Client: The target is a carboxymuconolactone decarboxylase-like domain-containing protein from Gammaproteobacteria.

Target sequence: MSNNEDILAIAPKLNELTKDVLFGEIWERKQLAMKERSIITISALASLGRLEQLPYHIELARTNGINDEELAEIFTHLAFYAGWPAAVSAITRVSDTKA

Starting nanobody: EVQLLESGGGLVQPGGSLRLSCAASGFTFIPYMMSWVRQAPGKGPEWVSGILLSGTITYYADSVQGRFTISRDNSKNTLYLQMNSLRAEDTAVYYCARDAGGLYAPGSGVILILSRGQGTLVTVSS

Structure prediction before any mutation:
Amino acid sequence: MSNNEDILAIAPKLNELTKDVLFGEIWERKQLAMKERSIITISALASLGRLEQLPYHIELARTNGINDEELAEIFTHLAFYAGWPAAVSAITRVSDTKA
Amino acid sequence: EVQLLESGGGLVQPGGSLRLSCAASGFTFIPYMMSWVRQAPGKGPEWVSGILLSGTITYYADSVQGRFTISRDNSKNTLYLQMNSLRAEDTAVYYCARDAGGLYAPGSGVILILSRGQGTLVTVSS
């Protein structure tokens, strides 16, 4: 059986909300800048151990103006709240995404 | 308007090679993960390969690992798929796709397609 299917074809409402609300509205709200939204997103993903989603969001964070020194500081800070293994795993993803 | 225009398909013998291109326009290319999806006659779509924003990190379906190479040129807004050692089972229409890669595990066998092109046919036959 192929594992390479568009799973959101099964969940069309979730697909609609993703495009229209998450990316089309929440990420564009002015109460926080894109840079700040990226910090929140990578912090949550790192703390929850969502390591497969981190590479994309680290690259997006760089597009939004977060440099590698700031990425390292963010995950260093998180070590004290989310634990060393979460922080080191996230830092490894920074190394994986370096051009 | 978003446009993804695939090219480079054709008829090739088993063991041969082809290079597919996808010209992107109507959107800012760099912040999107890009993927190739293929659909064989009579079958559902199958994710083939994906590439993150900078081009440094790539993902491949097990069925093409080691034979196909995805790349992107962000200065030309172009996505590529180099296909080597082609087999009959690679026969399909190949689609270029904008991918919402940050919402799932890239390479996990699922894809969220934001948009896709009309496709280019690749036929591998003796």
């Amino acid at each position: 059986m192929s594992n390479n299917e568009d799973i959101l074809a099964i969940a069309p409402k979730l697909n609609e909300l993703t495009k229209d609300v998450l990316f089309g509205e929440i990420w564009e709200r002015k109460q926080l800048a894109m840079k700040e939204r990226s910090i929140i997103t990578i912090s949550a993903l790192a703390s929850l151990g969502r390591l497969e989603q981190l590479p994309y969001h680290i690259e997006l964070a760089r597009t939004n103006g977060i440099n590698d020194e700031e990425l390292a500081e963010i995950f260093t800070h998180l070590a004290f709240y989310a634990g060393w293994p979460a922080a080191v795993s996230a830092i490894t993803r920074v190394s994986d995404t370096k051009a | 308007e978003v446009q993804l225009l695939e090219s480079g398909g054709g008829l090739v013998q088993p063991g041969g090679s082809l290079r597919l291109s996808c010209a992107a326009s109507g959107f800012t290319f760099i912040p999107y993960m890009m993927s190739w999806v293929r659909q064989a006659p009579g079958k559902g779509p199958e994710w083939v390969s994906g590439i993150l924003l900078s081009g440094t990190i790539t993902y491949y379906a097990d069925s093409v690992q080691g034979r196909f190479t995805i790349s992107r040129d962000n200065s030309k807004n172009t996505l590529y798929l180099q296909m080597n050692s082609l087999r009959a089972e690679d026969t399909a229409v190949y689609y270029c796709a904008r991918d919402a890669g940050g919402l799932y595990a890239p390479g996990s066998g699922v894809i969220l397609i934001l948009s896709r092109g009309q496709g280019t046919l690749v036929t591998v036959s003796s």

Consultant: All the structures and outcomes here come from a structural model, so they are plausible predictions that no measurement has checked.

Client: Numbering sequentially along each chain, what does the binder swap T56R do?

Consultant: It scores about level with the starting design, which remains the current lead. Thr56 in CDR2 only grazes the target's tail, Asp96 to Ala99. The mutant cannot be placed reliably, so the arginine's contacts are unknown.

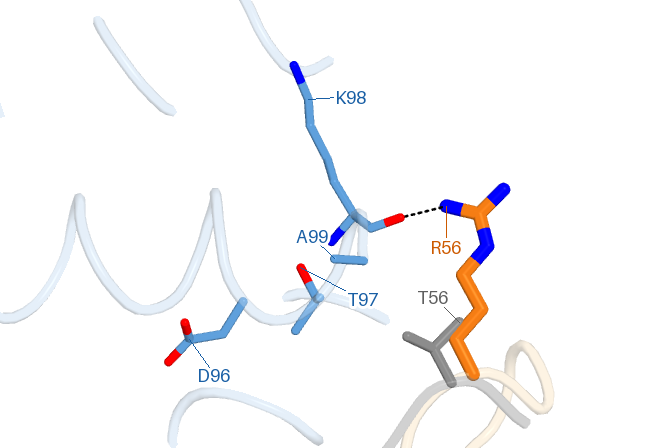
T56R beside target Asp96 to Ala99, with the old side chain gray, the new one orange and target residues blue. Here and below, any dashes link polar atoms that lie close in one sampled model; the text goes by what most predictions agree on, which may be fewer bonds.

Client: What about G109Y in CDR3?

Consultant: That scores below the lead. Gly109 makes a backbone-to-backbone hydrogen bond with target Asn4. A bulky, less flexible tyrosine may disturb that pairing, though the mutant's placement is uncertain.

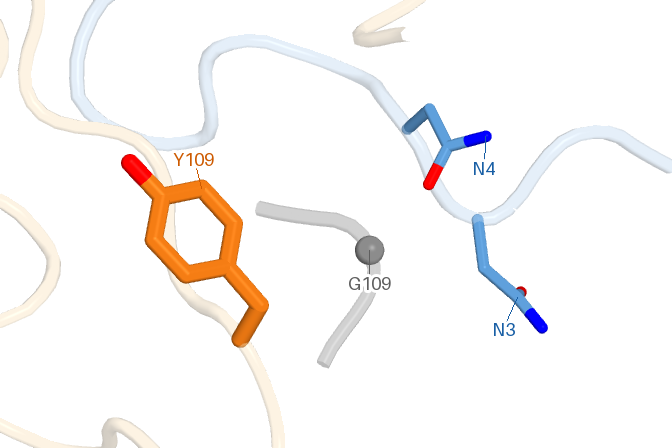
G109Y laid onto the earlier design's pose, near target Asn3 and Asn4.

Client: And L114T, further along that loop?

Consultant: It also scores below. Leu114 lightly brushes target Lys19, and the mutant has no dependable pose. So faint a contact does not explain the drop.

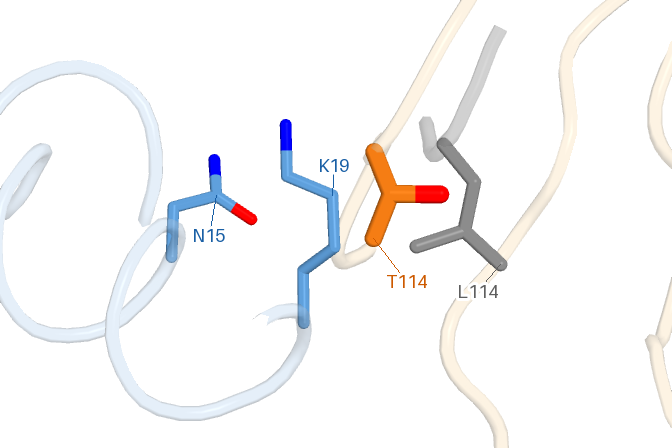
L114T with target Asn15 and Lys19.

Client: How does P31R in CDR1 fare?

Consultant: It scores far above the starting design and becomes the current lead. Pro31 hardly reaches target Tyr56. Arg31 forms a salt bridge with target Glu28, lies against Met34 and Leu60, and makes a backbone hydrogen bond to Tyr56. Arginine probably suits this spot because its long stem covers hydrophobic residues while its charged tip reaches the acid.

Binder Ile30, Ala100 and Tyr104 also gain contacts with target Thr63, Phe23 and Ile7, respectively. In exchange, binder Gly102 loses its hydrogen bond to target His57, and Leu103 leaves target Thr18.

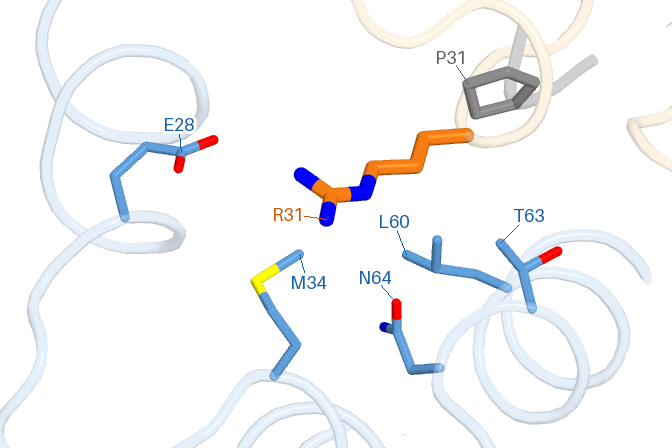
P31R among target Glu28, Met34, Leu60 and Thr63.

Client: With Arg31 carried forward, what does D99F do?

Consultant: This mutant falls far below the lead. Asp99 in CDR3 only skims target Tyr56, and phenylalanine finds no lasting partner. Arg31's salt bridge disappears, as do backbone hydrogen bonds from binder Tyr104 and Ile111 to target Gln53 and Glu5. Such scattered losses suggest that Asp99 helps shape the binding loops.

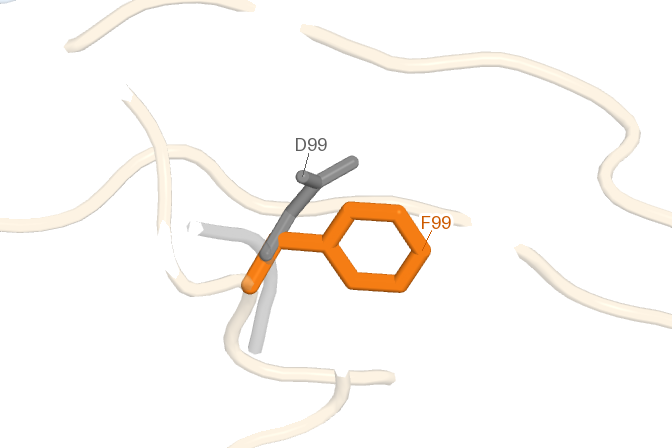
D99F, with no target residue close enough to draw.

Client: What about I30N and Y32F together in CDR1?

Consultant: The pair scores below the lead. Ile30 rests on target Thr63, which the more polar asparagine scarcely meets, while either ring at 32 contacts target Phe23. Binder Ala100 loses target Phe23, and Leu112 replaces Tyr104 against target Ile7. This mutant alone cannot apportion the cost.

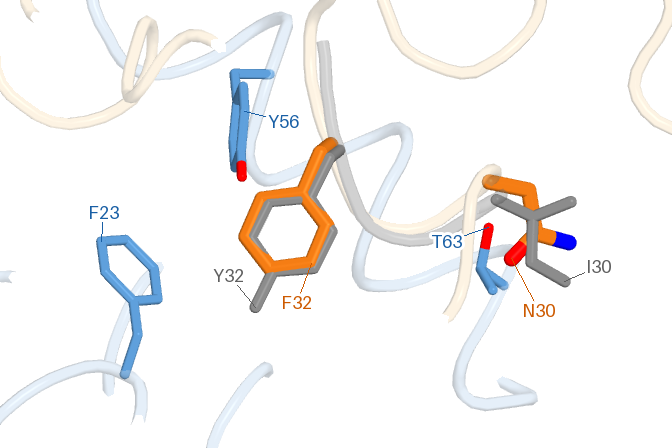
I30N and Y32F with target Phe23, Tyr56 and Thr63.

Client: And Y32F with T56R?

Consultant: Again the score is below the lead's. Arg56 settles against target Ala99, which threonine only grazes, and Phe32 keeps target Phe23. Binder Leu112 gains target Ile7, but Ala100 loses target Phe23. The added contacts bring no net benefit.

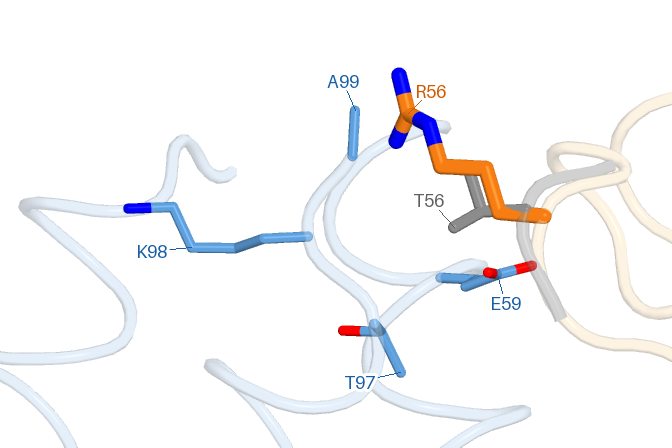
T56R near target Glu59, Thr97, Lys98 and Ala99.

Client: What does Y32F do by itself?

Consultant: It scores below the lead, so it could account for both preceding results. Tyr32 sits against target Phe23, whereas Phe32 here only brushes Phe23 and Tyr56. Binder Tyr104 and Ile111 also lose their packing against target Ile7 and Glu5. The hydroxyl may help position the ring, though it has no evident target partner.

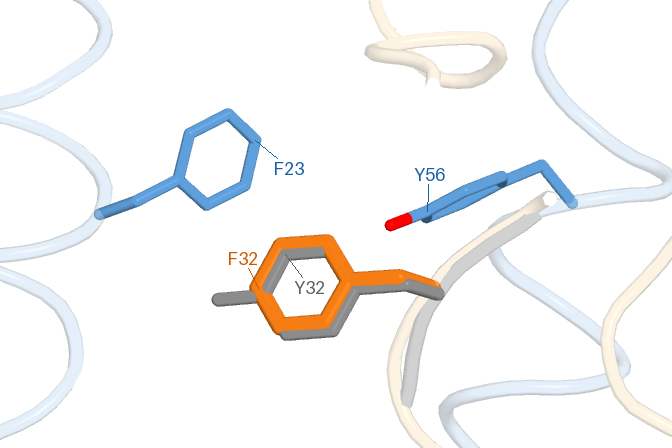
Y32F beside target Phe23 and Tyr56.

Client: And the same swap in CDR3, Y104F?

Consultant: That lands far below the lead. Both rings contact target Ile7, and the backbone hydrogen bond to target Gln53 survives. Binder Leu112 shifts from target Leu8 to Thr18. These contacts leave the large cost of removing the hydroxyl unexplained.

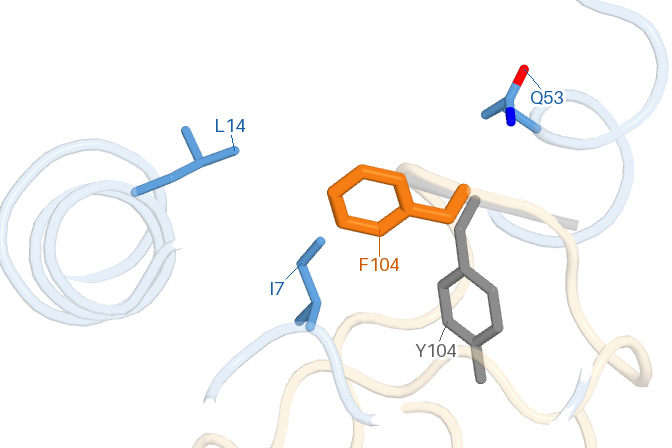
Y104F with target Ile7, Leu14 and Gln53.

Client: How about T56R with V110I?

Consultant: Together they score below the lead. Arg56 goes beyond threonine's light touch, lying along target Lys98 and Ala99 and hydrogen-bonding to the Lys98 backbone. In CDR3, Ile110 meets target Ile7 as valine does, and Leu103 regains target Thr18. However, binder Leu52, Ala100 and Tyr104 lose target Tyr56, Phe23 and Ile7, respectively, which may outweigh those gains.

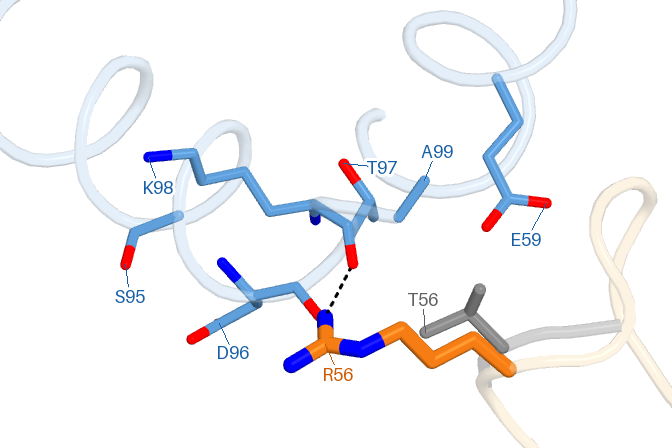
T56R alongside target Glu59 and Ser95 to Ala99.

Client: What happens with Y104S?

Consultant: Serine scores below tyrosine. It preserves the backbone hydrogen bond to target Gln53 but loses Ile7, presumably for lack of reach. Binder Ile111 parts from target Glu5, and Ala100 from target Phe23. New contacts from binder Glu46 and Ile111 to target Asn4 and Asp6 apparently do not compensate.

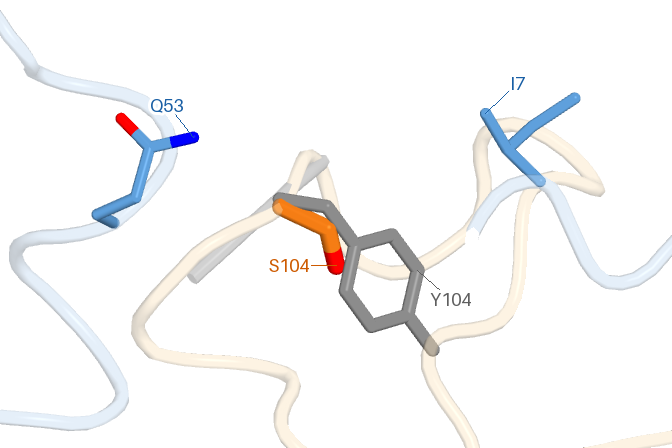
Y104S near target Ile7 and Gln53.

Client: And R31N combined with V110I?

Consultant: The combination comes in below the lead. Asn31 retains target Leu60 and the backbone bond to Tyr56, and adds a hydrogen bond to Thr63. Being short and neutral, it gives up target Met34 and the Glu28 salt bridge, a plausible cause that this pair does not isolate. Binder Ile110 keeps valine's contact with target Ile7, while Tyr104 loses its own.

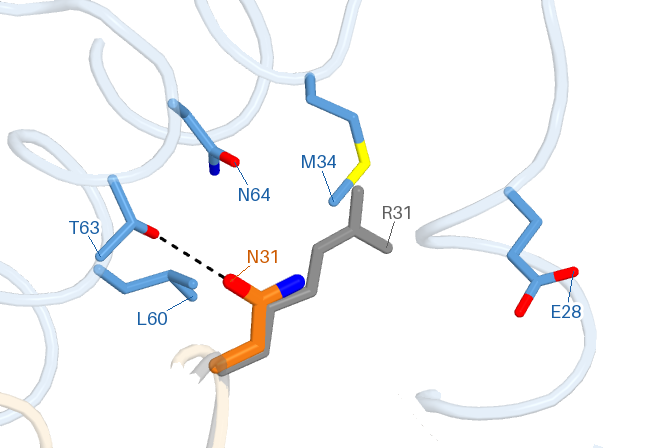
R31N among target Glu28, Met34, Leu60 and Thr63.

Client: What does L52K do in CDR2?

Consultant: It drops far below the lead. Leu52 nestles against target Pro55, Tyr56 and Glu59. Despite that nearby acid, the spot probably prefers a hydrophobic side chain to a partly buried charge, though there is no trustworthy lysine pose to check.

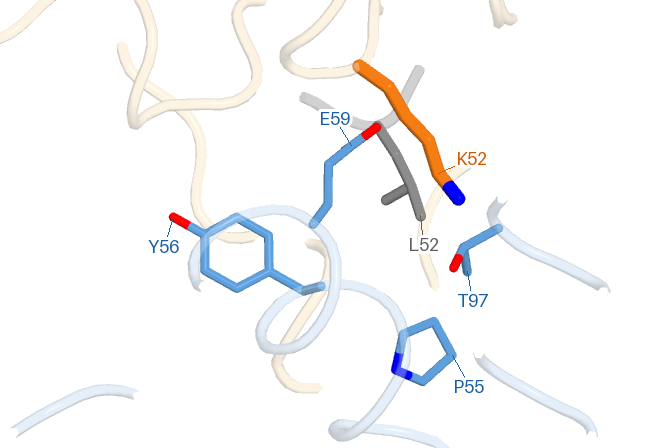
L52K with target Pro55, Tyr56, Glu59 and Thr97.

Client: How do T56R and I113Y fare together?

Consultant: They score below the lead. Arg56 again lies along target Lys98 and Ala99, bonding to the Lys98 backbone. Ile113 in CDR3 skims target Asp6, Asn15 and Lys19, while tyrosine skims only Lys19. Binder Ile111 loses its packing against target Glu5, but no clear cause stands out.

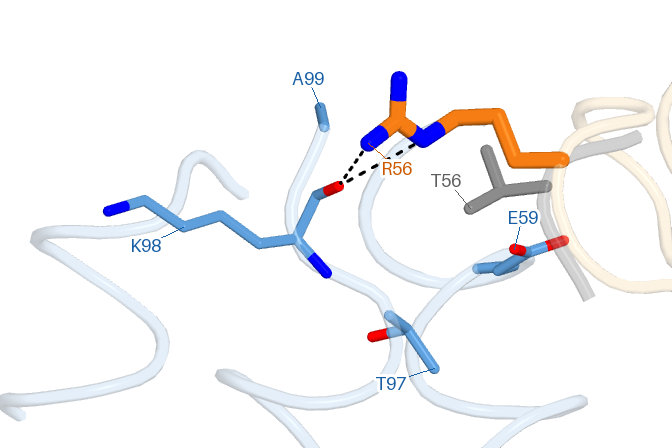
T56R beside target Glu59 and Thr97 to Ala99.

Client: What about R31N with Y32F?

Consultant: This pair also scores below. Asn31 again trades target Glu28 and Met34 for a hydrogen bond to Thr63, and Phe32 loosens against target Phe23. Binder Ile111 loses its backbone bond to target Glu5. Since Y32F is costly alone, asparagine's share is uncertain.

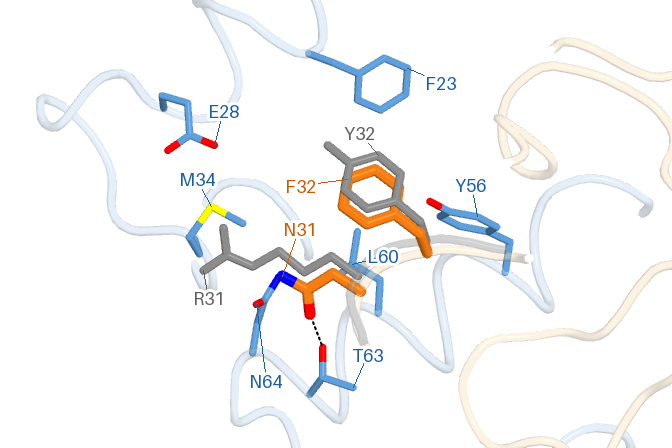
R31N and Y32F with target Phe23, Glu28, Met34, Tyr56 and Thr63.

Client: And Y104K?

Consultant: Lysine puts the mutant below the lead. Like serine, it keeps the backbone bond to target Gln53 and loses Ile7. Binder Gly102 and Leu103 recover target His57 and Thr18, but Leu52, Ala100 and Ile111 lose packing against target Tyr56, Phe23 and Glu5. Losing Ile7 cannot be the whole story, since phenylalanine keeps it and suffers a larger drop.

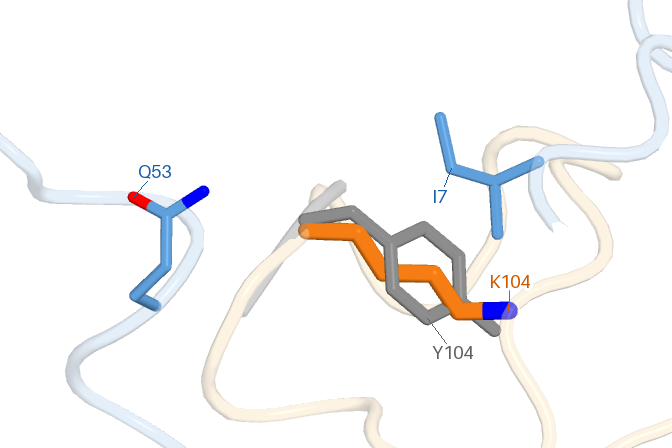
Y104K near target Ile7 and Gln53.

Client: What comes of Y32H with D99G?

Consultant: The mutant scores far below the lead. Neither new residue holds a steady contact, so Tyr32's hold on target Phe23 and Asp99's faint touch on target Tyr56 are gone. Binder Leu52 loses target Glu59, and Ile111 loses its packing against target Glu5 and backbone bond to Ile7. Binder Arg31 and Leu112 gain target Thr63 and Phe23. Glycine might loosen CDR3, but either swap could be responsible.

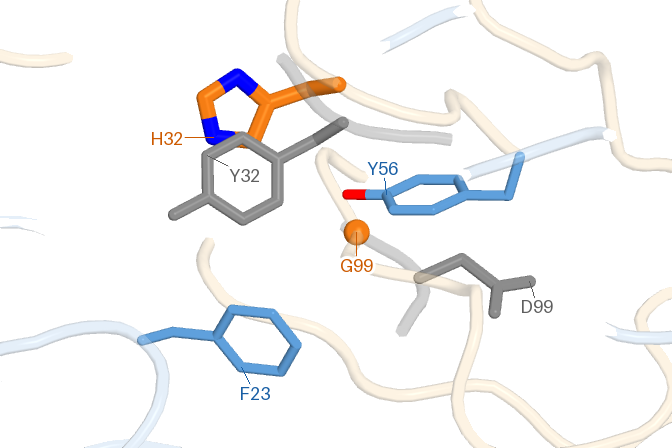
Y32H and D99G with target Phe23 and Tyr56.

Client: How about I57F in CDR2?

Consultant: Its score is far below the lead's. Ile57 rests on target Thr97, and phenylalanine keeps that contact while adding Asp96. The contacts do not explain the drop, though a broad ring may fit less comfortably than a branched chain.

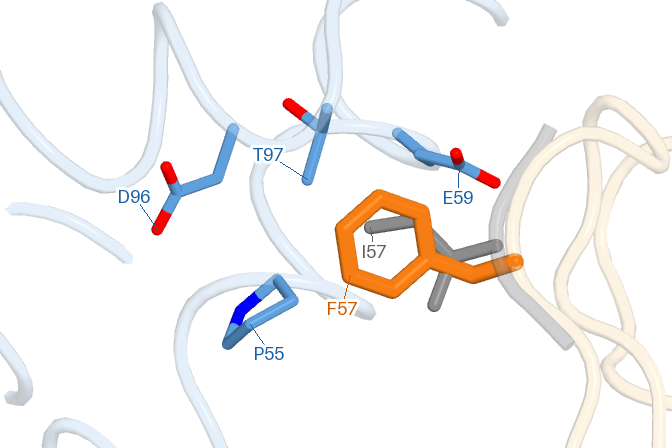
I57F among target Pro55, Glu59, Asp96 and Thr97.

Client: And T56R with L112F?

Consultant: This one scores far above the current lead and replaces it. Leu112 in CDR3 contacts target Leu8, whereas Phe112 spreads across target Ile7, Asn15 and Thr18. Arg56 firms up threonine's faint contact with target Ala99. Binder Trp47 and Gly109 gain backbone hydrogen bonds to target Asn4 and Glu5, and Leu103 regains target Thr18. Binder Ala100, Tyr104 and Ile111 lose packing against target Phe23, Ile7 and Glu5.

The larger ring plausibly fills the space along these helical residues better. T56R brings no gain in earlier mutants, but L112F never appears alone, so the credit stays with the pair.

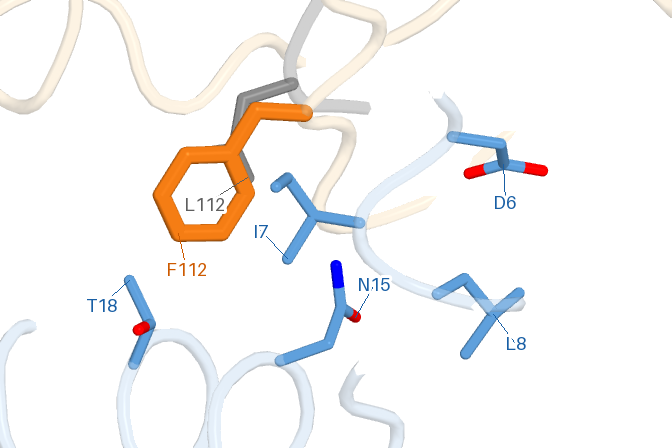
L112F with target Ile7, Leu8, Asn15 and Thr18.

Client: Which design is best overall?

Consultant: The one carrying P31R, T56R and L112F. It scores far above the start, and its interface is predicted with confidence.

Final sequence: EVQLLESGGGLVQPGGSLRLSCAASGFTFIRYMMSWVRQAPGKGPEWVSGILLSGRITYYADSVQGRFTISRDNSKNTLYLQMNSLRAEDTAVYYCARDAGGLYAPGSGVIFILSRGQGTLVTVSS

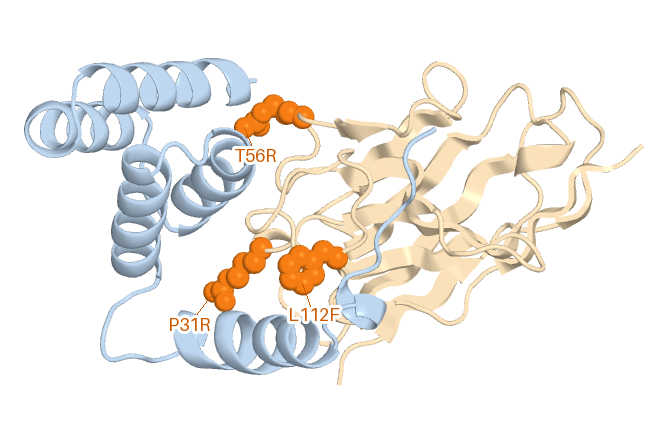
The whole final complex, with the target pale blue, the binder pale orange and the P31R, T56R and L112F side chains as orange spheres.

Client: So what does this target want from a binder?

Consultant: In CDR1, the predictions favor a long, positive arginine at 31, reaching target Glu28 across Met34 and Leu60, and tyrosine at 32 against target Phe23. In CDR2, they favor aliphatic side chains: Leu52 against target Pro55, Tyr56 and Glu59, and Ile57 against target Thr97. In CDR3, they favor tyrosine at 104, glycine at 109 where the backbones pair, and leucine at 114, which ends up against target Thr18, Lys19 and Phe23. An aromatic Phe112 across target Ile7, Asn15 and Thr18 is favored in company with Arg56.

They argue against phenylalanine at binder positions 32, 57 or 104, lysine at 52, and replacing Asp99 despite its minimal contact. An extra contact alone is no assurance of stronger predicted binding, because the rest of the interface can shift with it.